# Interface substitutions in a minibinder against Imm1

The target was the immunity protein Imm1 from Streptomycetaceae.

Target sequence: MSEQPAERWEFTDRPPGSGAAAGPGGDAVGELRRRIAGGRGENWLRSSRGRELAVVSNGERAMVMLLAGPGDPGEHAVDPGADGWSDGFLLADGQQDEYPDADTVPLDRALELVGHLLETGAPPADAPWSVDR

Starting binder sequence: SIKEEIIELAEELVKLFAEAKQPSSYPKDLAIKSAIRALIEAVENDDERALKYIEILEDWAEDYLEGADEEITEEIFETIEEIYELVEEFVEEL

This is the structural model for those sequences.
């Protein structure tokens, strides 16, 4: 058989097999947008191949980090030329954090990037990106 | 139990790293959270890879904590050391 199952992504805070798994494409992005709009800034997805995707947002910008698995230094979206800092990134433990703007992207860009990652398994070829390994 | 003790310390470690975070430590803060989650899951599933994950955490803590408050840095390394010893015992008995 020439086809293999597409990589599937689930939010890590849901029970395995709950039926609310993020499929390829837009449902996971819509869910992520709703979470962020509701004040949930730190969100994690895990793929059927053991990869992880972290999205940490303050509602205006987001950190998007892709890990090949536990123990991977990862890779993340960047915004070249941005040289400020943003705060208000509310983490799952209730603490607030800040990130350099250069290591985040505008939220709409982040959601677009996530959609592409979930569908294709890779960032868009023209997206500024840092491999942190 | 040894499992419960490891998991309790790992959950405390998440809080300690969050408290110690500094801007110059980007982007390792998320990778550290990922490794701690993996450690907990390995312990819960009787998986010997718990040893791999605590070794990874020890290696990364050195880079992550550069410039952090000395007291919290010491507490993190003491916690990692305690987890390491418990994980070694846990894995030996698998």
């Amino acid at each position: 058989m020439s086809e293999q199952p597409a990589e599937r992504w689930e939010f890590t805070d849901r029970p395995p097999g709950s039926g609310a798994a993020a499929g390829p494409g837009g449902d996971a992005v819509g869910e992520l947008r709703r979470r962020i709009a509701g004040g949930r800034g730190e969100n994690w997805l895990r793929s059927s191949r053991g990869r992880e995707l972290a999205v940490v947002s303050n509602g205006e910008r987001a950190m998007v980090m892709l890990l090949a698995g536990p123990g991977d230094p990862g890779e993340h979206a960047v915004d070249p030329g941005a040289d400020g800092w943003s705060d208000g990134f509310l983490l799952a433990d209730g603490q607030q954090d800040e990130y350099p703007d250069a290591d985040t992207v505008p939220l709409d860009r982040a959601l677009e990037l996530v959609g592409h990652l979930l569908e294709t398994g890779a960032p868009p070829a023209d997206a500024p990106w840092s491999v942190d390994r | 139990s040894i499992k419960e003790e490891i998991i309790e310390l790992a959950e405390e470690l998440v809080k300690l790293f969050a408290e110690a975070k500094q801007p110059s430590s980007y982007p390792k803060d998320l990778a550290i959270k990922s490794a701690i989650r993996a450690l907990i899951e390995a312990v819960e599933n009787d998986d010997e890879r718990a040893l791999k994950y605590i070794e990874i955490l020890e290696d990364w803590a050195e880079d992550y904590l550069e410039g952090a408050d000395e007291e919290i840095t010491e507490e993190i390394f003491e916690t990692i050391e305690e987890i390491y010893e418990l994980v070694e015992e846990f894995v030996e008995e698998l």

All structures and binding outcomes were computed, not measured.

## Helix 2 and its neighbours

In step 1, the Lys33Tyr and Arg37Ala variant looked, in prediction, about level with the starting design, which remained the incumbent. On binder helix 2, Lys33 and Arg37 had lain against target Trp44 and formed salt bridges with target Glu42 and Glu52, respectively. Tyr33 only grazed target Arg14, while Ala37 rested against it. Removing the like-charge pairing of binder Arg37 with target Arg46 may have offset the losses.

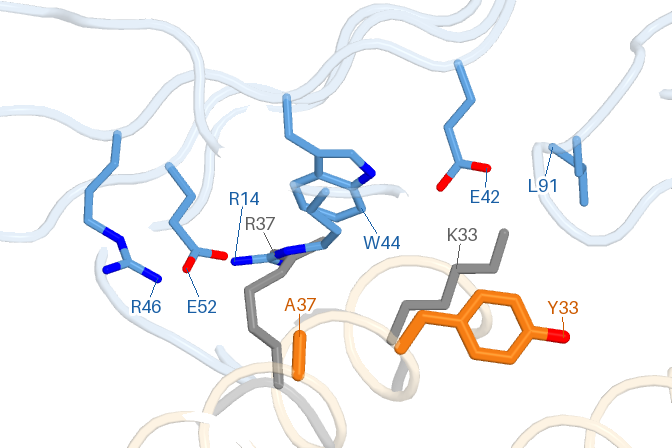
Lys33Tyr and Arg37Ala near target Arg14, Glu42, Trp44 and Glu52, with old side chains gray, new ones orange and target residues blue. These views use one predicted model apiece and draw its polar contacts as dashes; a bond that most other predictions lack is treated as absent in the text.

With Lys33Leu and Tyr53Ile in step 2, the complex was predicted to form less readily. Binder Leu33 could not pair with target Glu42, and Ile53 on helix 3 lost the tyrosine's contact with target Pro70. Binder Arg37 took over the bridge to Glu42, apparently without making up the difference.

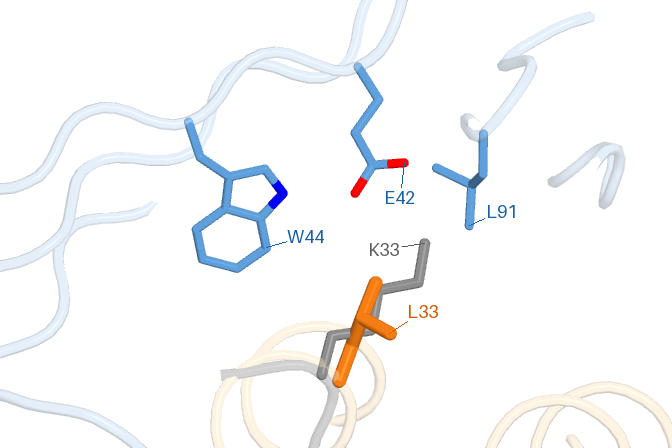
Lys33Leu beside target Glu42, Trp44 and Leu91.

After Ala18Glu and Leu30Tyr in step 3, modelled binding deteriorated. Binder Tyr30 kept the leucine's contacts with target Trp44, Val56 and Met65, reached Met63 and hydrogen-bonded to Tyr99. On binder helix 1, however, Glu18 brought a negative charge close to target Asp93. That repulsion, or the cost of fitting a larger, more polar side chain into a hydrophobic patch, may have outweighed the added contacts.

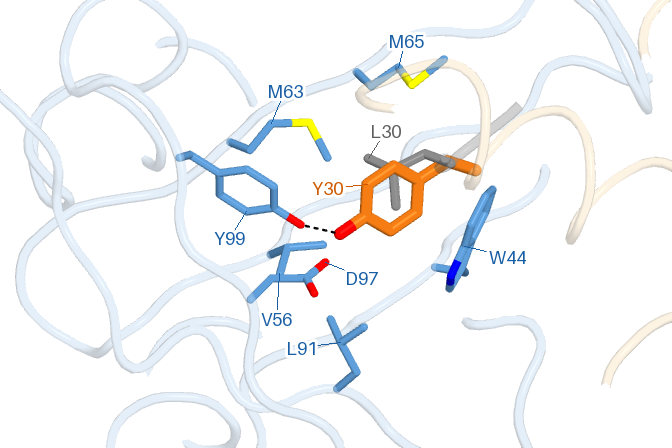
Leu30Tyr among target Trp44, Val56, Met63, Met65 and Tyr99.

The substitution set of step 4, Pro23Glu, Pro27Ala and Ala31Trp, was predicted to underperform the incumbent by a wide margin. In the binder loop, Glu23 settled against target Trp85 and Ala27 merely brushed target Met65. Binder Trp31 met target Asp72, Pro73 and Asp132. These gains did not explain the result, although removing both prolines may have loosened the loop.

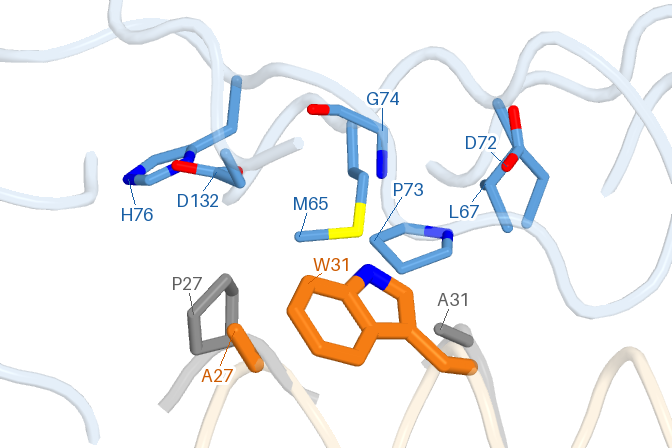
Ala31Trp and Pro27Ala near target Met65, Asp72, Pro73 and Asp132.

Relative to the incumbent, Leu30Trp, Ser34Tyr and Tyr53Ile in step 5 greatly weakened the computed association. Binder Trp30 extended to target Glu42, Met63 and Leu91. Binder Tyr34 exchanged the serine's hydrogen bond to target Glu52 for one to the Gly50 backbone and lay along Leu67, Gly69 and Pro70. Binder Ile53 still touched target Pro70. The new rings may have been too bulky for helix 2 to seat comfortably.

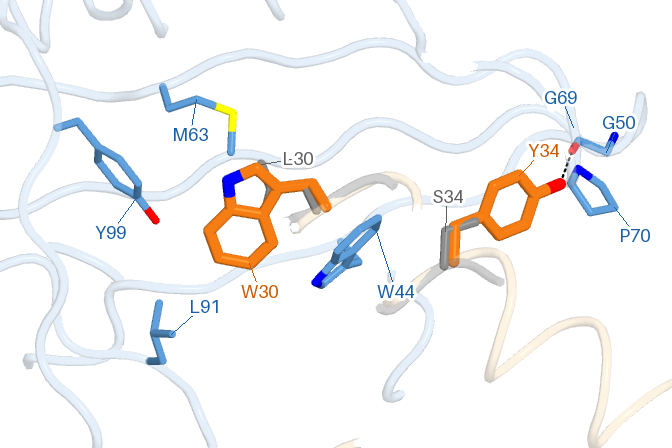
Leu30Trp and Ser34Tyr with target Trp44, Gly50, Met63, Pro70 and Leu91.

According to the prediction for step 6, Lys21Tyr, Lys33Asn and Ser34Ile made the binder far worse at holding the target. The substitutions removed the lysines that had paired with target Asp97 and Glu42, along with the hydroxyl that had bonded to target Glu52. The variant could not be placed reliably, so its contacts were unknown.

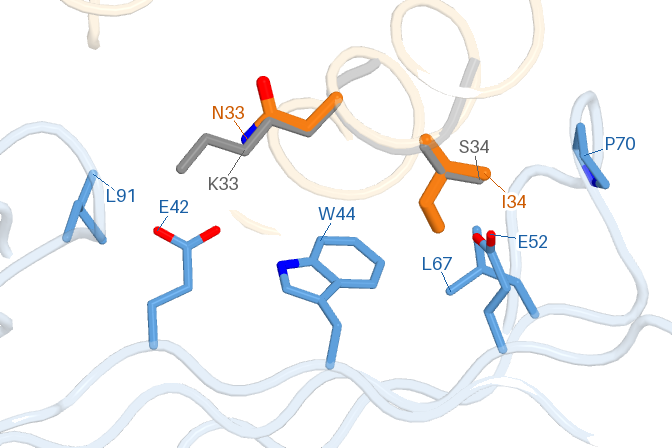
Ser34Ile and Lys33Asn, overlaid on the incumbent's pose, near target Glu42, Trp44 and Glu52.

In step 7, the Ala18Leu, Lys33Met and Ser34Ile variant looked like a large setback in the model. Again its position on the target was uncertain, although binder Lys21 was retained. The shared loss of polar groups at binder positions 33 and 34 was a plausible cause, as was the branched isoleucine itself.

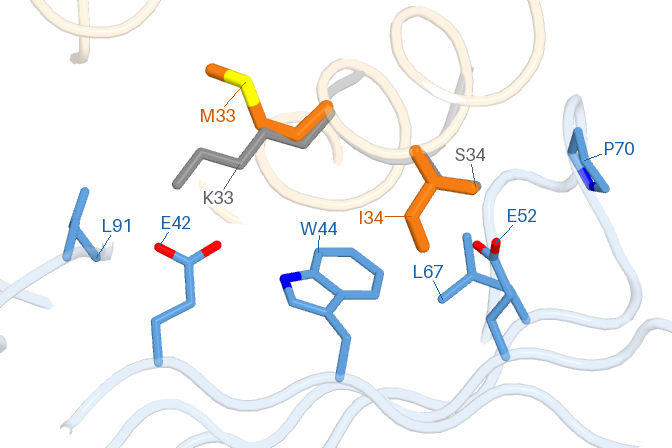
Ser34Ile and Lys33Met, overlaid on the incumbent's pose, near target Glu42, Trp44 and Glu52.

## The binder loop and the flanking helices

With Pro27His, Leu30Trp and Tyr53Met in step 8, the complex was expected to form far less readily. Binder His27 reached target Asp132, Trp30 again spread to target Glu42 and Leu91, and Met53 kept only a glancing contact with target Pro70. As in steps 3 and 5, a larger residue at binder position 30 accompanied a decline, suggesting that leucine already suited the available space.

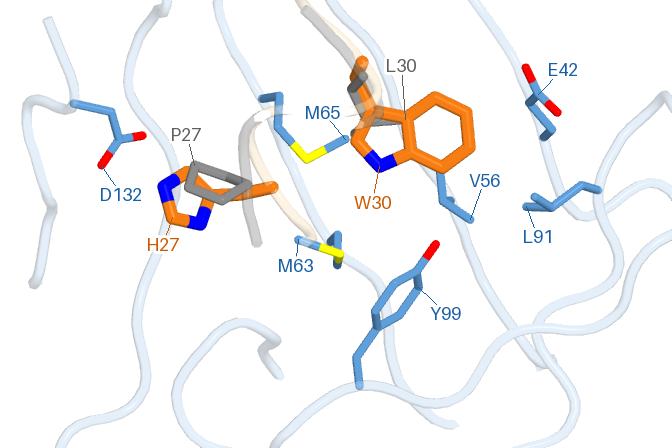
Leu30Trp and Pro27His with target Glu42, Val56, Met65, Leu91 and Asp132.

After Ala18Ser and Tyr26Gln in step 9, predicted binding improved, and this variant became the incumbent. Binder Tyr26 had rested on target Met63, His76, Tyr99 and Asp103, whereas neither new residue made a persistent contact in this model. Elsewhere, binder Leu30 gained target Met63 and binder Ala31 gained target Pro73. Removing the ring may have let helix 2 settle better, but the effects of the substitutions could not be separated.

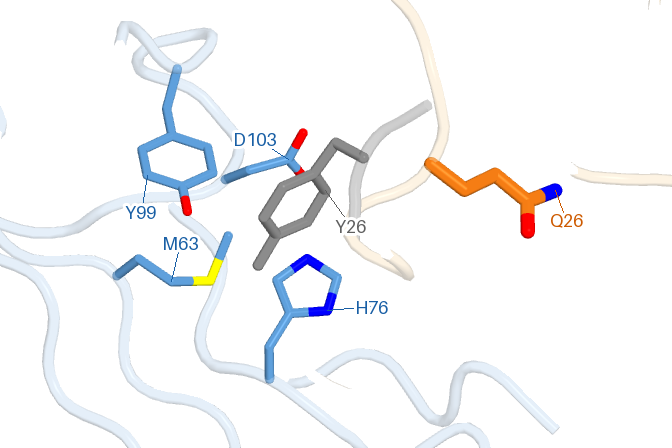
Tyr26Gln near target Met63, His76, Tyr99 and Asp103.

The substitution set of step 10, Arg37Lys and Ile56Leu, was computed to underperform the new incumbent. There, binder Arg37 had only skimmed target Trp44 and Arg46. Lys37 hydrogen-bonded to target Thr12 but placed its positive charge near Arg46. Binder Leu56 preserved the contact with target Gly71, while binder Ala31 and Trp60 lost packing along the target's Gly71 to Pro73 loop. Either the repulsion or the looser packing could have been responsible.

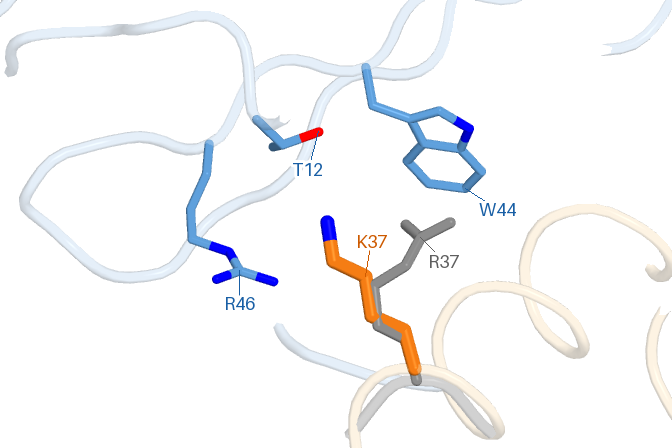
Arg37Lys beside target Thr12, Trp44 and Arg46.

Relative to the incumbent, Pro27Tyr and Glu41Tyr in step 11 sharply weakened the predicted association. Binder Tyr27 kept the proline's contact with target His76 and added Met63. Binder Tyr41 gave up the salt bridge to target Arg46 and found no other partner, and binder Asp29 lost its hydrogen bond to target Tyr99. The added aromatic packing seemed a poor exchange for these polar interactions.

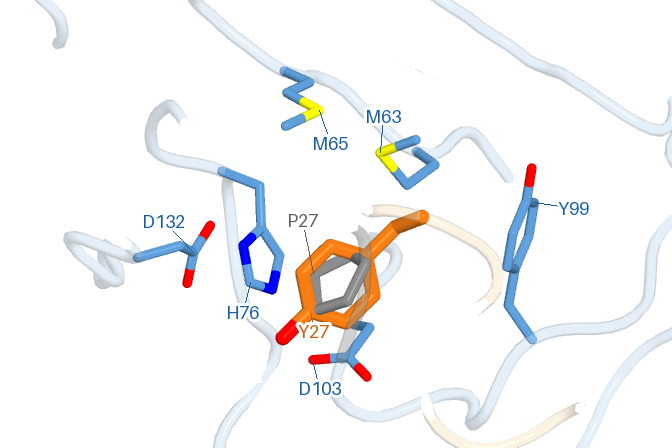
Pro27Tyr near target Met63, Met65 and His76.

According to the prediction for step 12, Val14Ala, Pro27Arg and Arg37Met made the binder better at holding the target, and all were carried into the new incumbent. Binder Arg27 lay along target Met63, Met65 and His76 and formed salt bridges with Asp103 and Asp132. Arginine's long aliphatic stem and charged tip plausibly suited this hydrophobic surface edged with acids. Binder Met37 covered target Trp44 without bringing a charge near Arg46, while Ala14 on helix 1, like the valine before it, had no lasting target contact. No substitution could be credited alone.

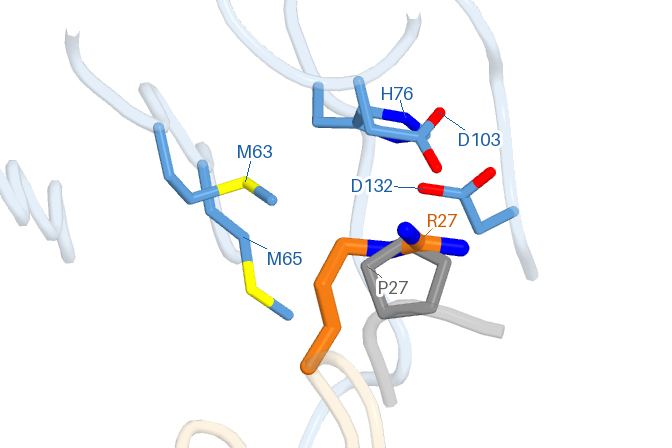
Pro27Arg with target Met63, Met65, His76, Asp103 and Asp132.

## Polar positions across the binding face

In step 13, the Asp29Lys and Ser34Tyr variant looked much poorer than the incumbent in prediction. Binder Lys29 turned a like-charge pairing with target Asp97 into a salt bridge, but binder Lys21 lost its own bridge to that residue. Binder Tyr34 again reached the backbone of target Gly50, sacrificing the serine's hydrogen bonds to target Glu52 and the Gly71 backbone. Its broader packing apparently could not replace a small, well-placed hydroxyl.

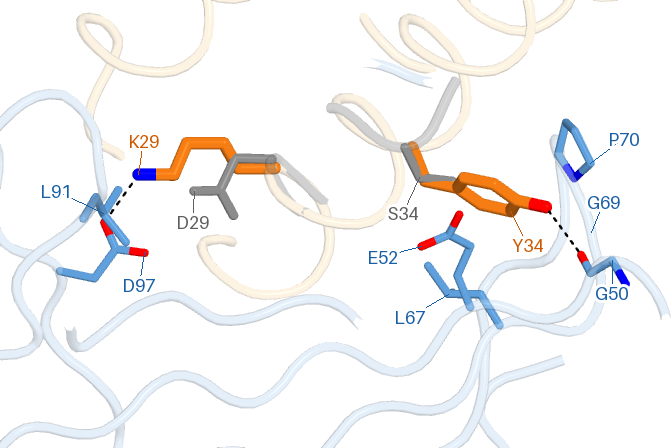
Ser34Tyr and Asp29Lys near target Gly50, Glu52, Pro70 and Asp97.

With Ser34Asp, Ala35Leu and Glu41Trp in step 14, the complex was predicted to form much less readily. Binder Asp34 set a carboxylate beside target Glu52, replacing a hydrogen bond with likely repulsion, and Trp41 forfeited the bridge to target Arg46. Binder Leu35 gained packing on target Pro70 and Gly71, but binder Arg27 lost its bridge to target Asp103 and binder Leu30 left target Trp44, suggesting a wider disturbance.

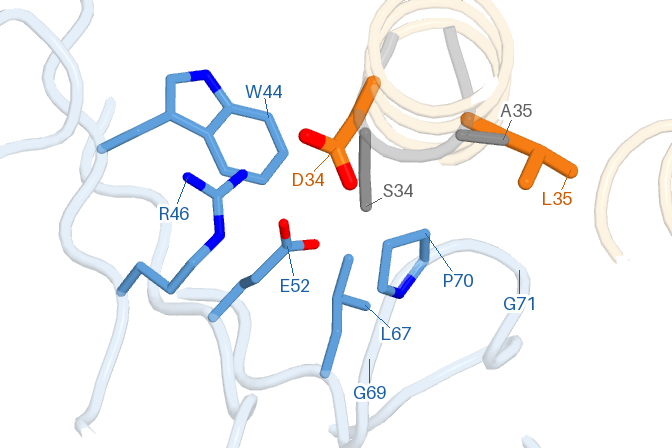
Ser34Asp and Ala35Leu beside target Trp44, Glu52, Pro70 and Gly71.

After Arg27Ser, Ala31Gly and Glu41Phe in step 15, computed binding deteriorated severely. Binder Ser27 lost the bridges to target Asp103 and Asp132 and scarcely reached Met63 and Met65. Binder Gly31 lacked the methyl group that had rested on target Gly71, and glycine may also have destabilized the helix. Binder Phe41 only grazed target Arg46, with no charge to pair with it.

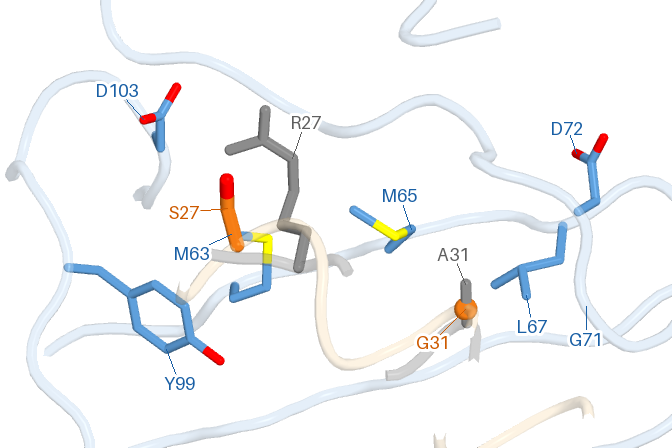
Arg27Ser and Ala31Gly near target Met63, Met65, Gly71 and Asp103.

The substitution set of step 16, Arg27Ala and Asp29Glu, fell far below the incumbent in predicted binding. Binder Ala27 had no salt bridges and only faint contact with target Met63, Met65 and His76, while Glu29 remained a like charge near target Asp97. Because the change at position 29 was conservative, the loss of arginine was the likelier cause.

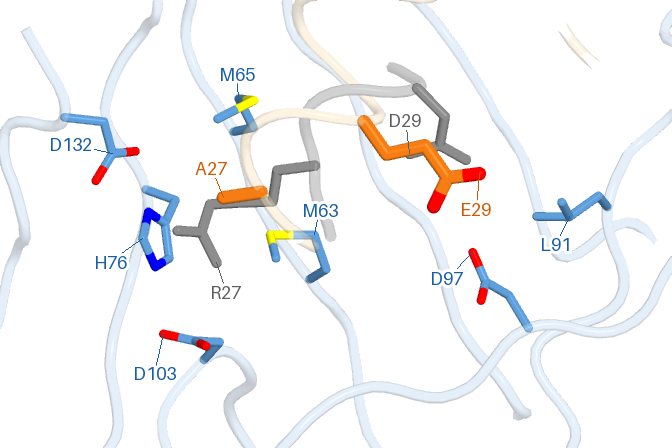
Arg27Ala and Asp29Glu with target Met63, His76, Asp97, Asp103 and Asp132.

Relative to the incumbent, Ser18Asp and Glu41Asp in step 17 weakened the modelled association. In the incumbent, binder Ser18 hydrogen-bonded to target Asp93 and Gln95. Asp18 kept the bond to Gln95 but faced Asp93 with a like charge. Binder Asp41 no longer bridged to target Arg46, presumably because it was a methylene group shorter than glutamate.

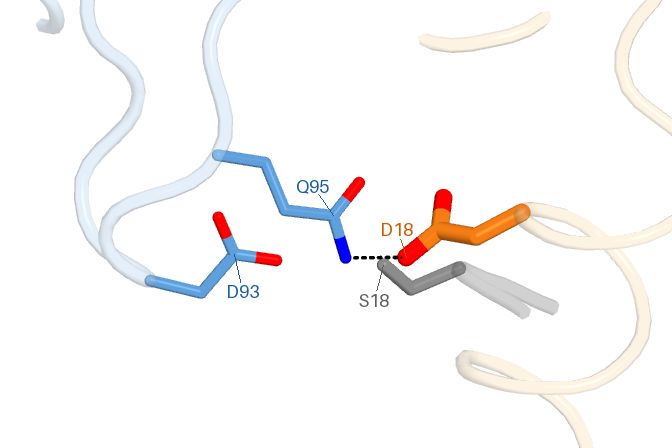
Ser18Asp beside target Asp93 and Gln95.

## The interface as a whole

The best design was the incumbent from step 12, carrying Val14Ala, Ala18Ser, Tyr26Gln, Pro27Arg and Arg37Met. It was predicted to bind far better than the starting design, and its interface was modelled with confidence.

Final binder sequence: SIKEEIIELAEELAKLFSEAKQPSSQRKDLAIKSAIMALIEAVENDDERALKYIEILEDWAEDYLEGADEEITEEIFETIEEIYELVEEFVEEL

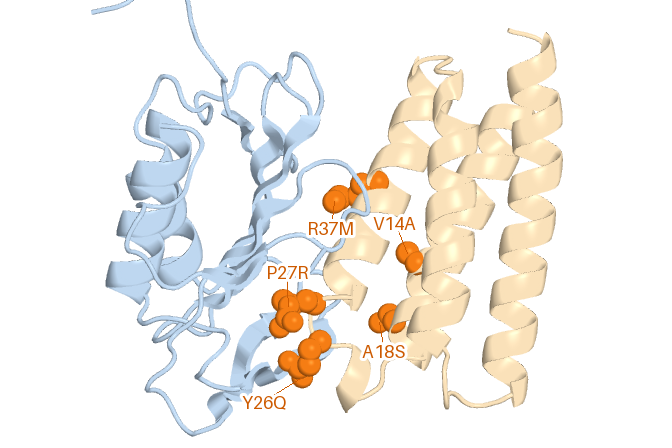
The final complex, with the target pale blue, the binder pale orange and side chains that differ from the start as orange spheres.

Because every step combined substitutions, preferences at single positions remained inferences. At the centre, the predictions favored arginine at binder position 27, spanning target Met63, Met65 and His76 to reach Asp103 and Asp132. They favored a medium aliphatic residue, Leu30, on target Trp44, Val56 and Met65, and a small hydrogen-bonding residue, Ser34, between target Glu52 and Gly71. Binder Ala31 and the uncharged Met37 completed this packing.

Around the rim, the favored design paired binder Lys21, Lys33 and Glu41 with target Asp97, Glu42 and Arg46, respectively. Neutral polar residues suited binder position 18, beside target Asp93 and Gln95, and position 26, where glutamine ultimately touched target Trp85 and Tyr99 and bonded to the Glu98 backbone. The binder's aromatic Tyr53 and Trp60 rested on target Pro70 and Pro73.

The predictions disfavored designs with aromatic bulk at binder positions 27, 30, 31 or 34, isoleucine at 34, acids at 18 or 34, a short residue at 27, or a residue at 41 unable to pair with target Arg46. Matched size and charge were generally better guides than added contact.